Editing a minibinder against ribosomal protein bL21

The target is large ribosomal subunit protein bL21 from Mycoplasmopsis synoviae.

Target sequence: MFAIIETGGKQILVKEGDSIYVEKLEGQEKSEVKFDKVLAVNDVFGKPYVTGAVVHGTIEKQGKAKKIVVYRHNPKSTHKRKLGHRQPYTLVKITKIKGK

Starting binder sequence: GEEEEEEEDFRYYMRRIFRNMDSPLAIVRYLSELIRRMARRRGGRPTPAMRRKYRRMLRRFFEMMEEGASKREIYNALRRIYFEQ

The predicted pose of the binder on its target:
């Protein structure tokens, strides 16, 4: 059994036992999380979400990705500010997929 | 013949998938459509065996993508599953 979930504006295919990186979620390690924006479960597709479907997971890690330097040019001239930024992420172990 | 038609179906949907490899939903949808077309050619709705074939193909696709396999390697692997009895 697999599902496609939508989180952080991304589509992720998951099955039970997978560990996936998602955009930061609230909670500490070992906390449970639910993904209720389920686009598909096996061959059942939502419109856009499959009603009654849910994907459960457990937070394994909270972290930050590598630094990203963000430059912004001035409109009609060069006006740059350098920004250091590391994207927060959450590592989630998928524990259960409940289909419809 | 019939094998030629099923081969053309497979090729058609794999081309669609390869053009949409950044969309898991599109990939899953096109593989599902391919299996439904197989069922229709055989006079019905997808059987449990065809649904298992669909899941095997989809699992293999994403495994091979993660391993960095080429499109040709993926095509050949999925073709073997598609045409298994």
């Amino acid at each position: 059994m697999f599902a496609i979930i939508e989180t952080g504006g991304k589509q992720i295919l998951v099955k039970e036992g997978d560990s996936i990186y998602v955009e930061k979620l609230e909670g500490q390690e070992k906390s449970e999380v639910k993904f209720d924006k389920v686009l598909a479960v096996n061959d059942v597709f939502g419109k856009p979400y499959v009603t009654g479907a849910v994907v459960h997971g457990t937070i394994e890690k909270q972290g930050k990705a590598k630094k990203i330097v963000v430059y912004r040019h001035n409109p009609k001239s060069t006006h740059k500010r350098k920004l250091g930024h590391r994207q927060p992420y959450t590592l989630v172990k998928i524990t259960k997929i409940k289909g419809k | 013949g019939e094998e030629e038609e099923e081969e053309e179906d497979f090729r058609y949907y794999m081309r669609r998938i390869f053009r949409n490899m950044d969309s898991p939903l599109a990939i899953v949808r096109y593989l599902s459509e391919l299996i439904r077309r197989m069922a229709r050619r055989r006079g019905g709705r997808p059987t449990p065996a065809m649904r298992r074939k669909y899941r095997r193909m989809l699992r293999r696709f994403f495994e091979m993508m993660e391993e960095g396999a080429s499109k040709r390697e993926i095509y050949n692997a999925l073709r073997r599953i598609y045409f298994e009895q």

Every structure and binding effect here is a computed prediction, presumably a sensible guess but never a measurement.

What happens when the starting binder takes V28A and R55V? V28, in helix 2, rests against target F2, I4 and F45, while R55, in helix 3, only grazes target F2 and N42. The mutant ranks better and becomes the incumbent, the design on which further edits are made. A28 keeps only F45, V55 settles against F2, and binder R59 reaches target K15, though binder L25 leaves target I4. Valine may suit the F2 ring, or alanine may ease the fit, but neither edit is tested alone.

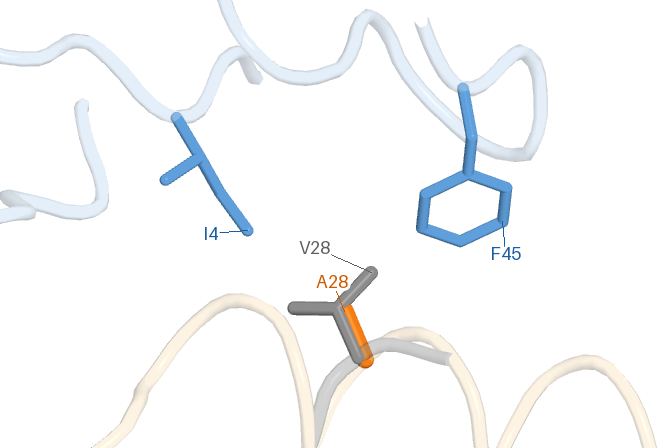
V28A near target I4 and F45, with the old binder overlaid on the new pose, the old side chain gray, the new one orange and target residues blue. These views use one predicted model apiece and draw its polar contacts as dashes; some don't hold up in repeat predictions, and the text doesn't count them.

How does S32Y fare, replacing a serine that touches target F45? It is predicted to boost binding and is kept. Y32 lies against both D43 and F45 of the target, so the larger ring may help in this setting by covering more surface.

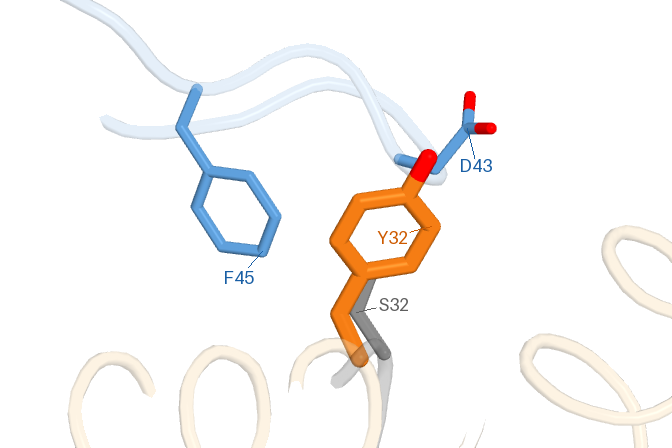
S32Y beside target D43 and F45.

What does S23H do to a binder loop position that hydrogen-bonds to target Q11? The mutant scores slightly below the incumbent and is dropped. Histidine also bonds to Q11, so the contacts leave the small difference unexplained.

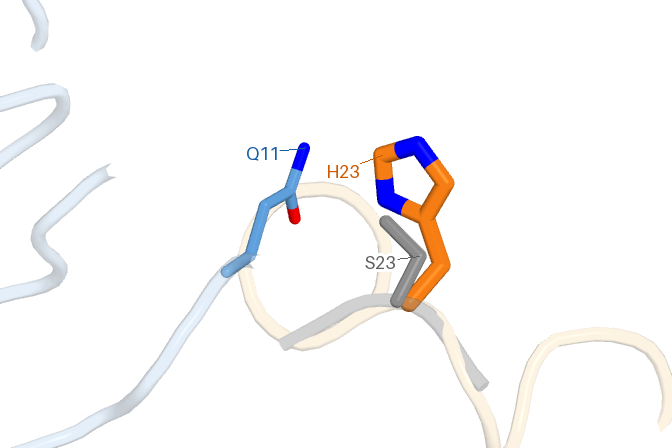
S23H beside target Q11.

What follows from Y54K with R59L? Y54 contacts target F2, N42 and D43 and hydrogen-bonds to the N42 backbone, while R59 now only brushes target K15. The predicted effect is strongly negative, and the incumbent stays. K54 forms a salt bridge with D43 and L59 meets K15, but binder R51 loses its own bridge to D43 and binder V55 leaves F2. A new charge pair probably cannot replace the tyrosine's broad contact, though R59L may contribute.

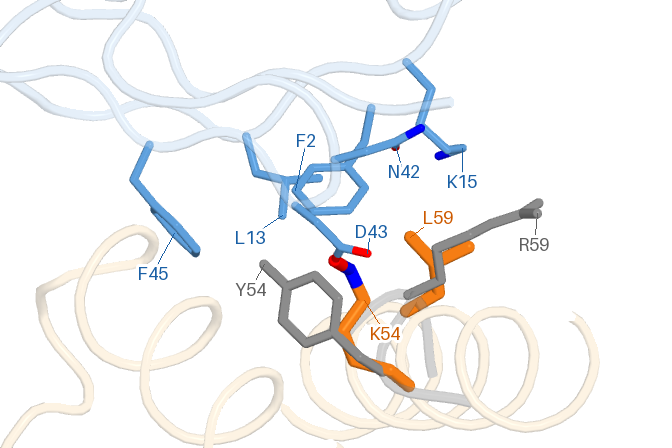
Y54K and R59L among target F2, K15, N42 and D43.

And if S23H is paired with P24N? S23 bonds to target Q11, and P24, in helix 2, sits against target I4 and Q11. This mutant ranks far worse and is discarded. H23 retains the bond, while N24 adds backbone hydrogen bonding with Q11 but abandons I4; binder Y54 also loses its packing against target N42. Since S23H alone costs little, losing proline's nonpolar contact and backbone rigidity is the likelier cause.

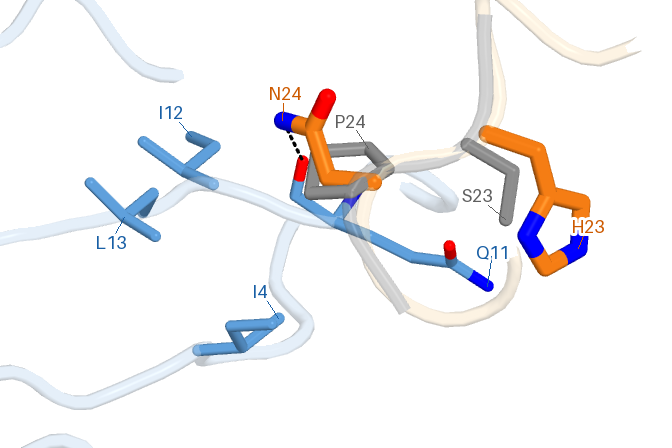
P24N and S23H near target I4 and Q11.

How do P24F and V55N compare with the incumbent, where P24 touches target I4 and Q11 and V55 touches target F2? The mutant is expected to be a much weaker binder and is set aside. F24 keeps I4 and trades Q11 for target I12, L13 and Y71, while N55 hardly reaches the target. Binder Y54 loses F2, and binder D22 meets target T78. The bulky ring may shift the pose, and polar asparagine may suit F2 poorly.

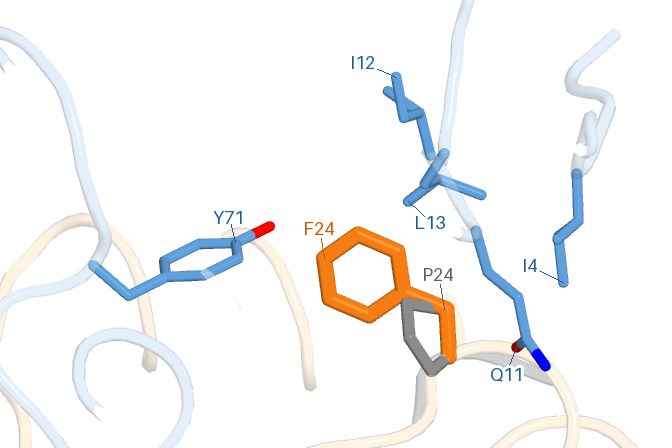
P24F near target I4, Q11, I12, L13 and Y71, with the old binder overlaid on the new pose.

What about R59E with F62Y, both in helix 3? R59 skims target K15, and F62 leans on target L13. The mutant scores above the incumbent and replaces it. The contacts hardly change and offer no clear reason. Glutamate may be more comfortable than arginine near the positive K15, although no salt bridge appears and the tyrosine could matter too.

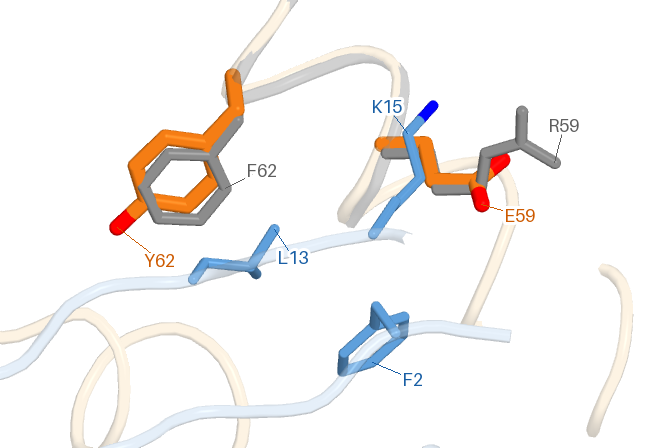
R59E and F62Y near target L13 and K15.

Do E3S and Y62M make a difference? E3, in helix 1, has no lasting contact with the target, and Y62 rests on target L13. The predicted effect is about neutral, so the incumbent remains. S3 also lacks a steady partner, and M62 still covers L13, suggesting that this leucine accepts a sizeable hydrophobic neighbor with or without a ring.

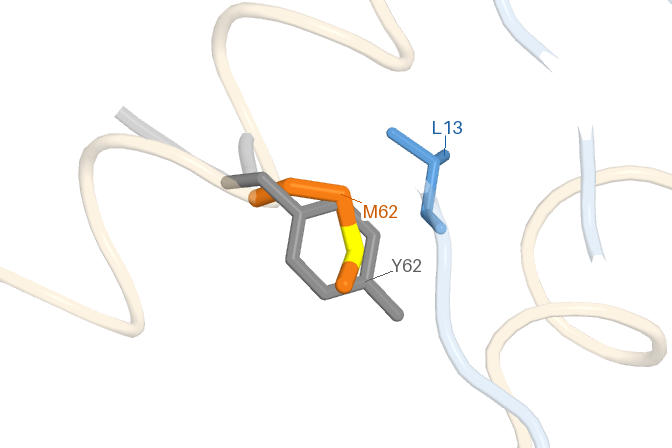
Y62M beside target L13.

Where does S23D with E59L land? S23 hydrogen-bonds to target Q11, and E59 lies at the fringe of target K15. The mutant ranks worse and is not kept. D23 loses the bond, while L59 presses against target F2 and K15. The cost may come from placing a charge in the binder loop or removing one near K15; the added contact evidently does not make up for it.

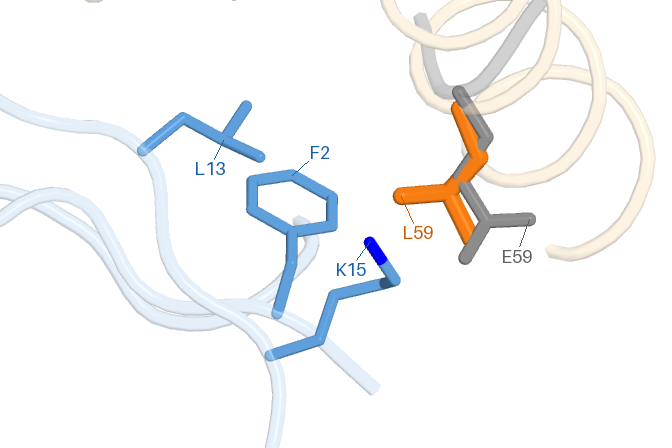
E59L near target F2, L13 and K15.

What comes of R29L and Y54H? R29 lies along target F45, and Y54 spans target F2, N42 and D43, bonding to the N42 backbone. The pair is predicted to diminish binding sharply and is rejected. L29 still touches F45, but H54 contacts D43 and F45 and gives up F2 and N42, while binder Y32 loses D43. Histidine is probably too short to do the tyrosine's job, though R29L may share the blame.

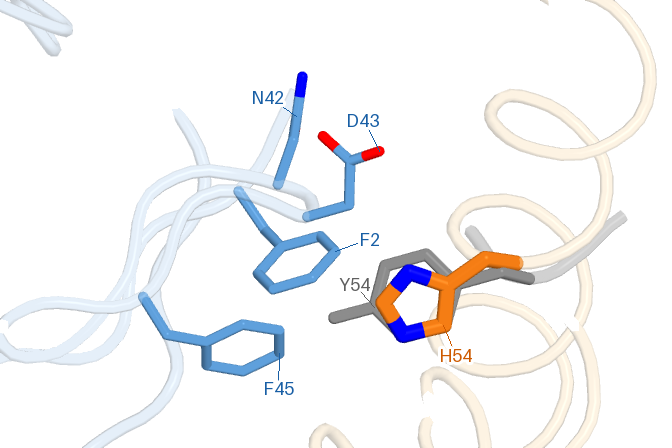
Y54H among target F2, N42, D43 and F45.

How does the binder respond to S23N with P24I? S23 bonds to target Q11, and P24 fits against target I4 and Q11. The mutant scores far below the incumbent, which stands. N23 scarcely meets Q11, I24 keeps I4 but exchanges Q11 for target I12 and L13, and binder L25 loses target L39. Hydrophobicity alone seems insufficient at position 24, where proline's compact shape may position the neighboring residues.

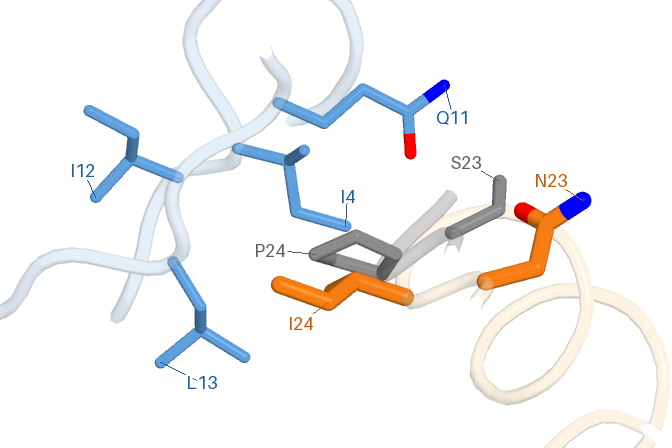
P24I and S23N near target I4, Q11, I12 and L13.

What is the effect of L25I with R51H? L25 touches target L39 and F45 and bonds through its backbone to target Q11; R51 forms a salt bridge with target D43. A far weaker binder is expected, and neither edit is retained. I25 preserves the leucine's contacts, but H51 loses the bridge. Binder Y54 stops packing against target N42 and D43, and binder S23 loses its Q11 bond. The missing charge pair is a plausible cause, although isoleucine's branching could also disturb the helix.

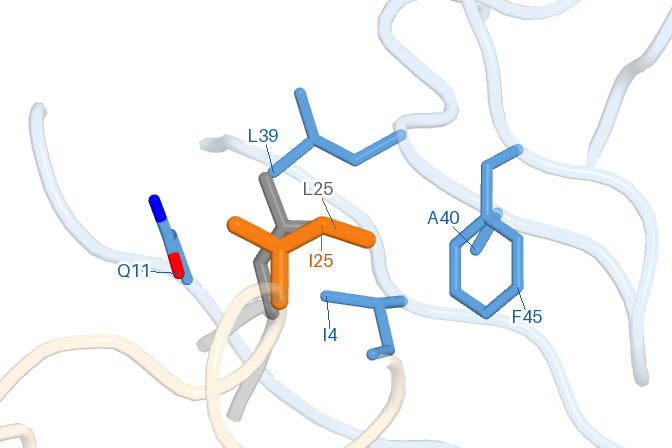
L25I near target Q11, L39 and F45.

What if P24T and L25H come together? P24 contacts target I4 and Q11, while L25 bonds to Q11 and covers target L39 and F45. The mutant ranks far worse, leaving the incumbent in place. Yet H25 keeps those partners, T24 adds hydrogen bonds to target Q11 and R72, and binder M21 and D22 reach target H73. The contacts do not explain the drop. Losing proline's rigidity or burying polar groups against nonpolar ones may outweigh the new bonds.

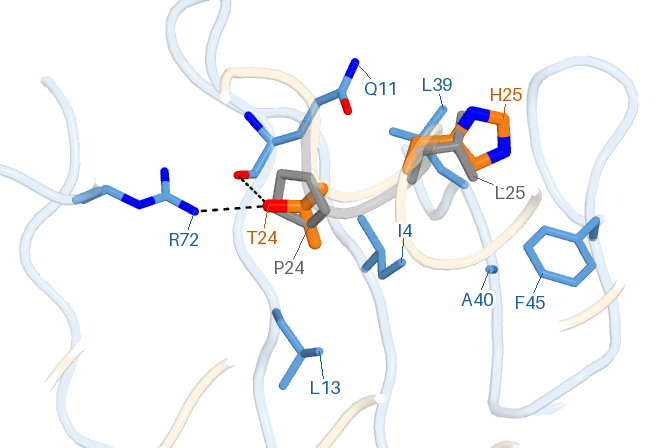
P24T and L25H among target I4, Q11, L39, F45 and R72.

What happens when Y32S and V55R restore two starting residues? Y32 touches target D43 and F45, and V55 touches target F2. The mutant scores about level with the incumbent and is not adopted. S32 keeps only F45, while R55 now lies against target F2 and N42. The edits may offset each other, or both positions may be tolerant in this background; neither Y32 nor V55 looks indispensable.

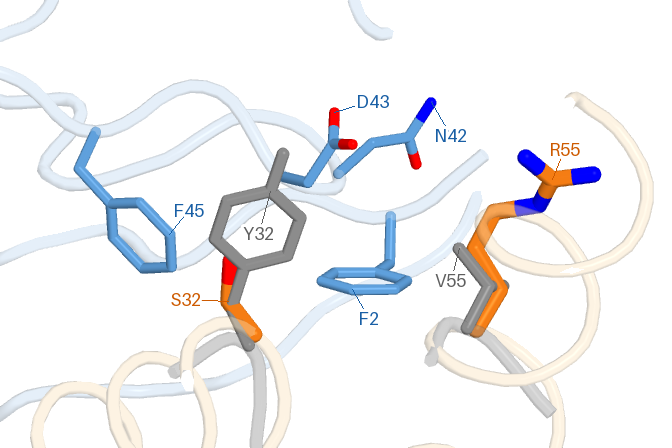
V55R and Y32S near target F2, N42, D43 and F45.

How does S23N fare alongside L58M? S23 bonds to target Q11, and L58, in helix 3, contacts target F2 and L13. The predicted effect is positive, making this the new incumbent. N23 only grazes Q11, M58 keeps F2 alone, and binder E59 gains a hydrogen bond to the backbone of target M1. Flexible methionine may let the helix settle differently, though neither edit is isolated. The result also points to P24I as the main liability in the earlier S23N mutant.

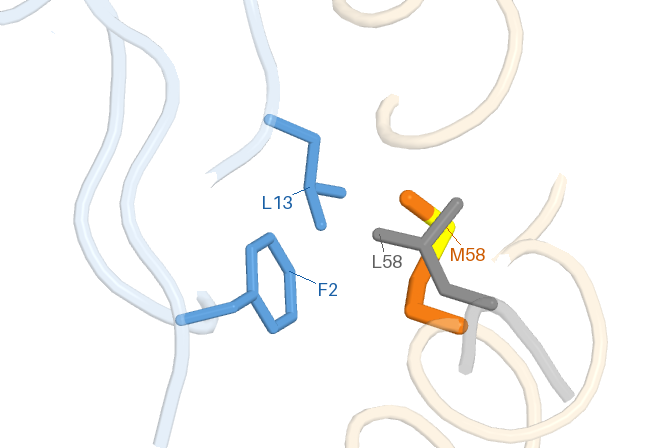
L58M beside target F2 and L13.

What do P24N and Y32N bring? P24 rests on target I4 and Q11, and Y32 on target D43 and F45. The mutant is expected to be a weaker binder and is dropped. N24 touches I4 and bonds to the Q11 backbone, while N32 retains only F45. Proline's loss again seems a likely cost, perhaps compounded by the smaller side chain at position 32.

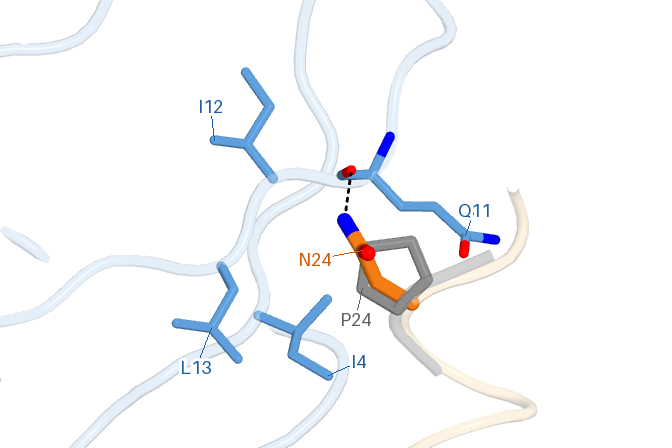
P24N near target I4 and Q11.

The best design carries S23N, V28A, S32Y, R55V, L58M, R59E and F62Y. It ranks far better than the start, and its interface is predicted with confidence.

Final binder sequence: GEEEEEEEDFRYYMRRIFRNMDNPLAIARYLYELIRRMARRRGGRPTPAMRRKYVRMMERFYEMMEEGASKREIYNALRRIYFEQ

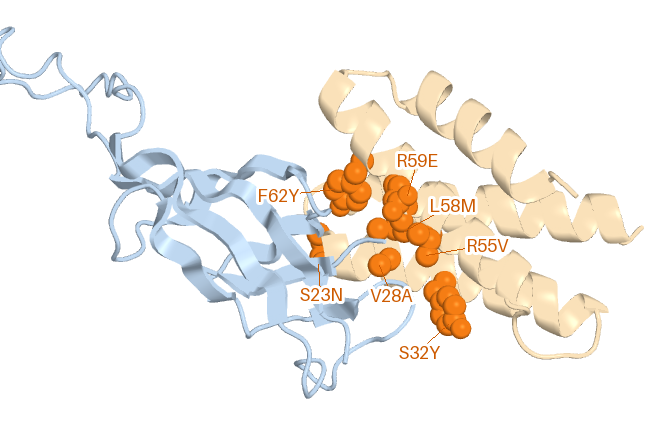
The final complex, with the target pale blue, the binder pale orange and side chains that differ from the start as orange spheres.

The predictions favor a binder whose helices 2 and 3 cover the target's nonpolar F2, I4, L13, L39 and F45. On helix 2, they favor proline at 24 against target I4 and Q11, and leucine at 25 against L39 and F45, with its backbone bonded to Q11. Small A28, long R29 and aromatic Y32 surround target F45. On helix 3, they favor arginine at 51 to pair with target D43, and tyrosine at 54 to reach both F2 and the N42 backbone. Nonpolar side chains at binder 55 and 58 suit target F2, glutamate at 59 suits the region of target M1 and K15, and either tyrosine or methionine at 62 covers target L13.

The predictions argue against replacing binder P24 or Y54, losing the R51 salt bridge, or putting a polar residue at 25, although all of that evidence comes from paired edits. They also give little reason to chase extra hydrogen bonds at the expense of a side chain that already fits.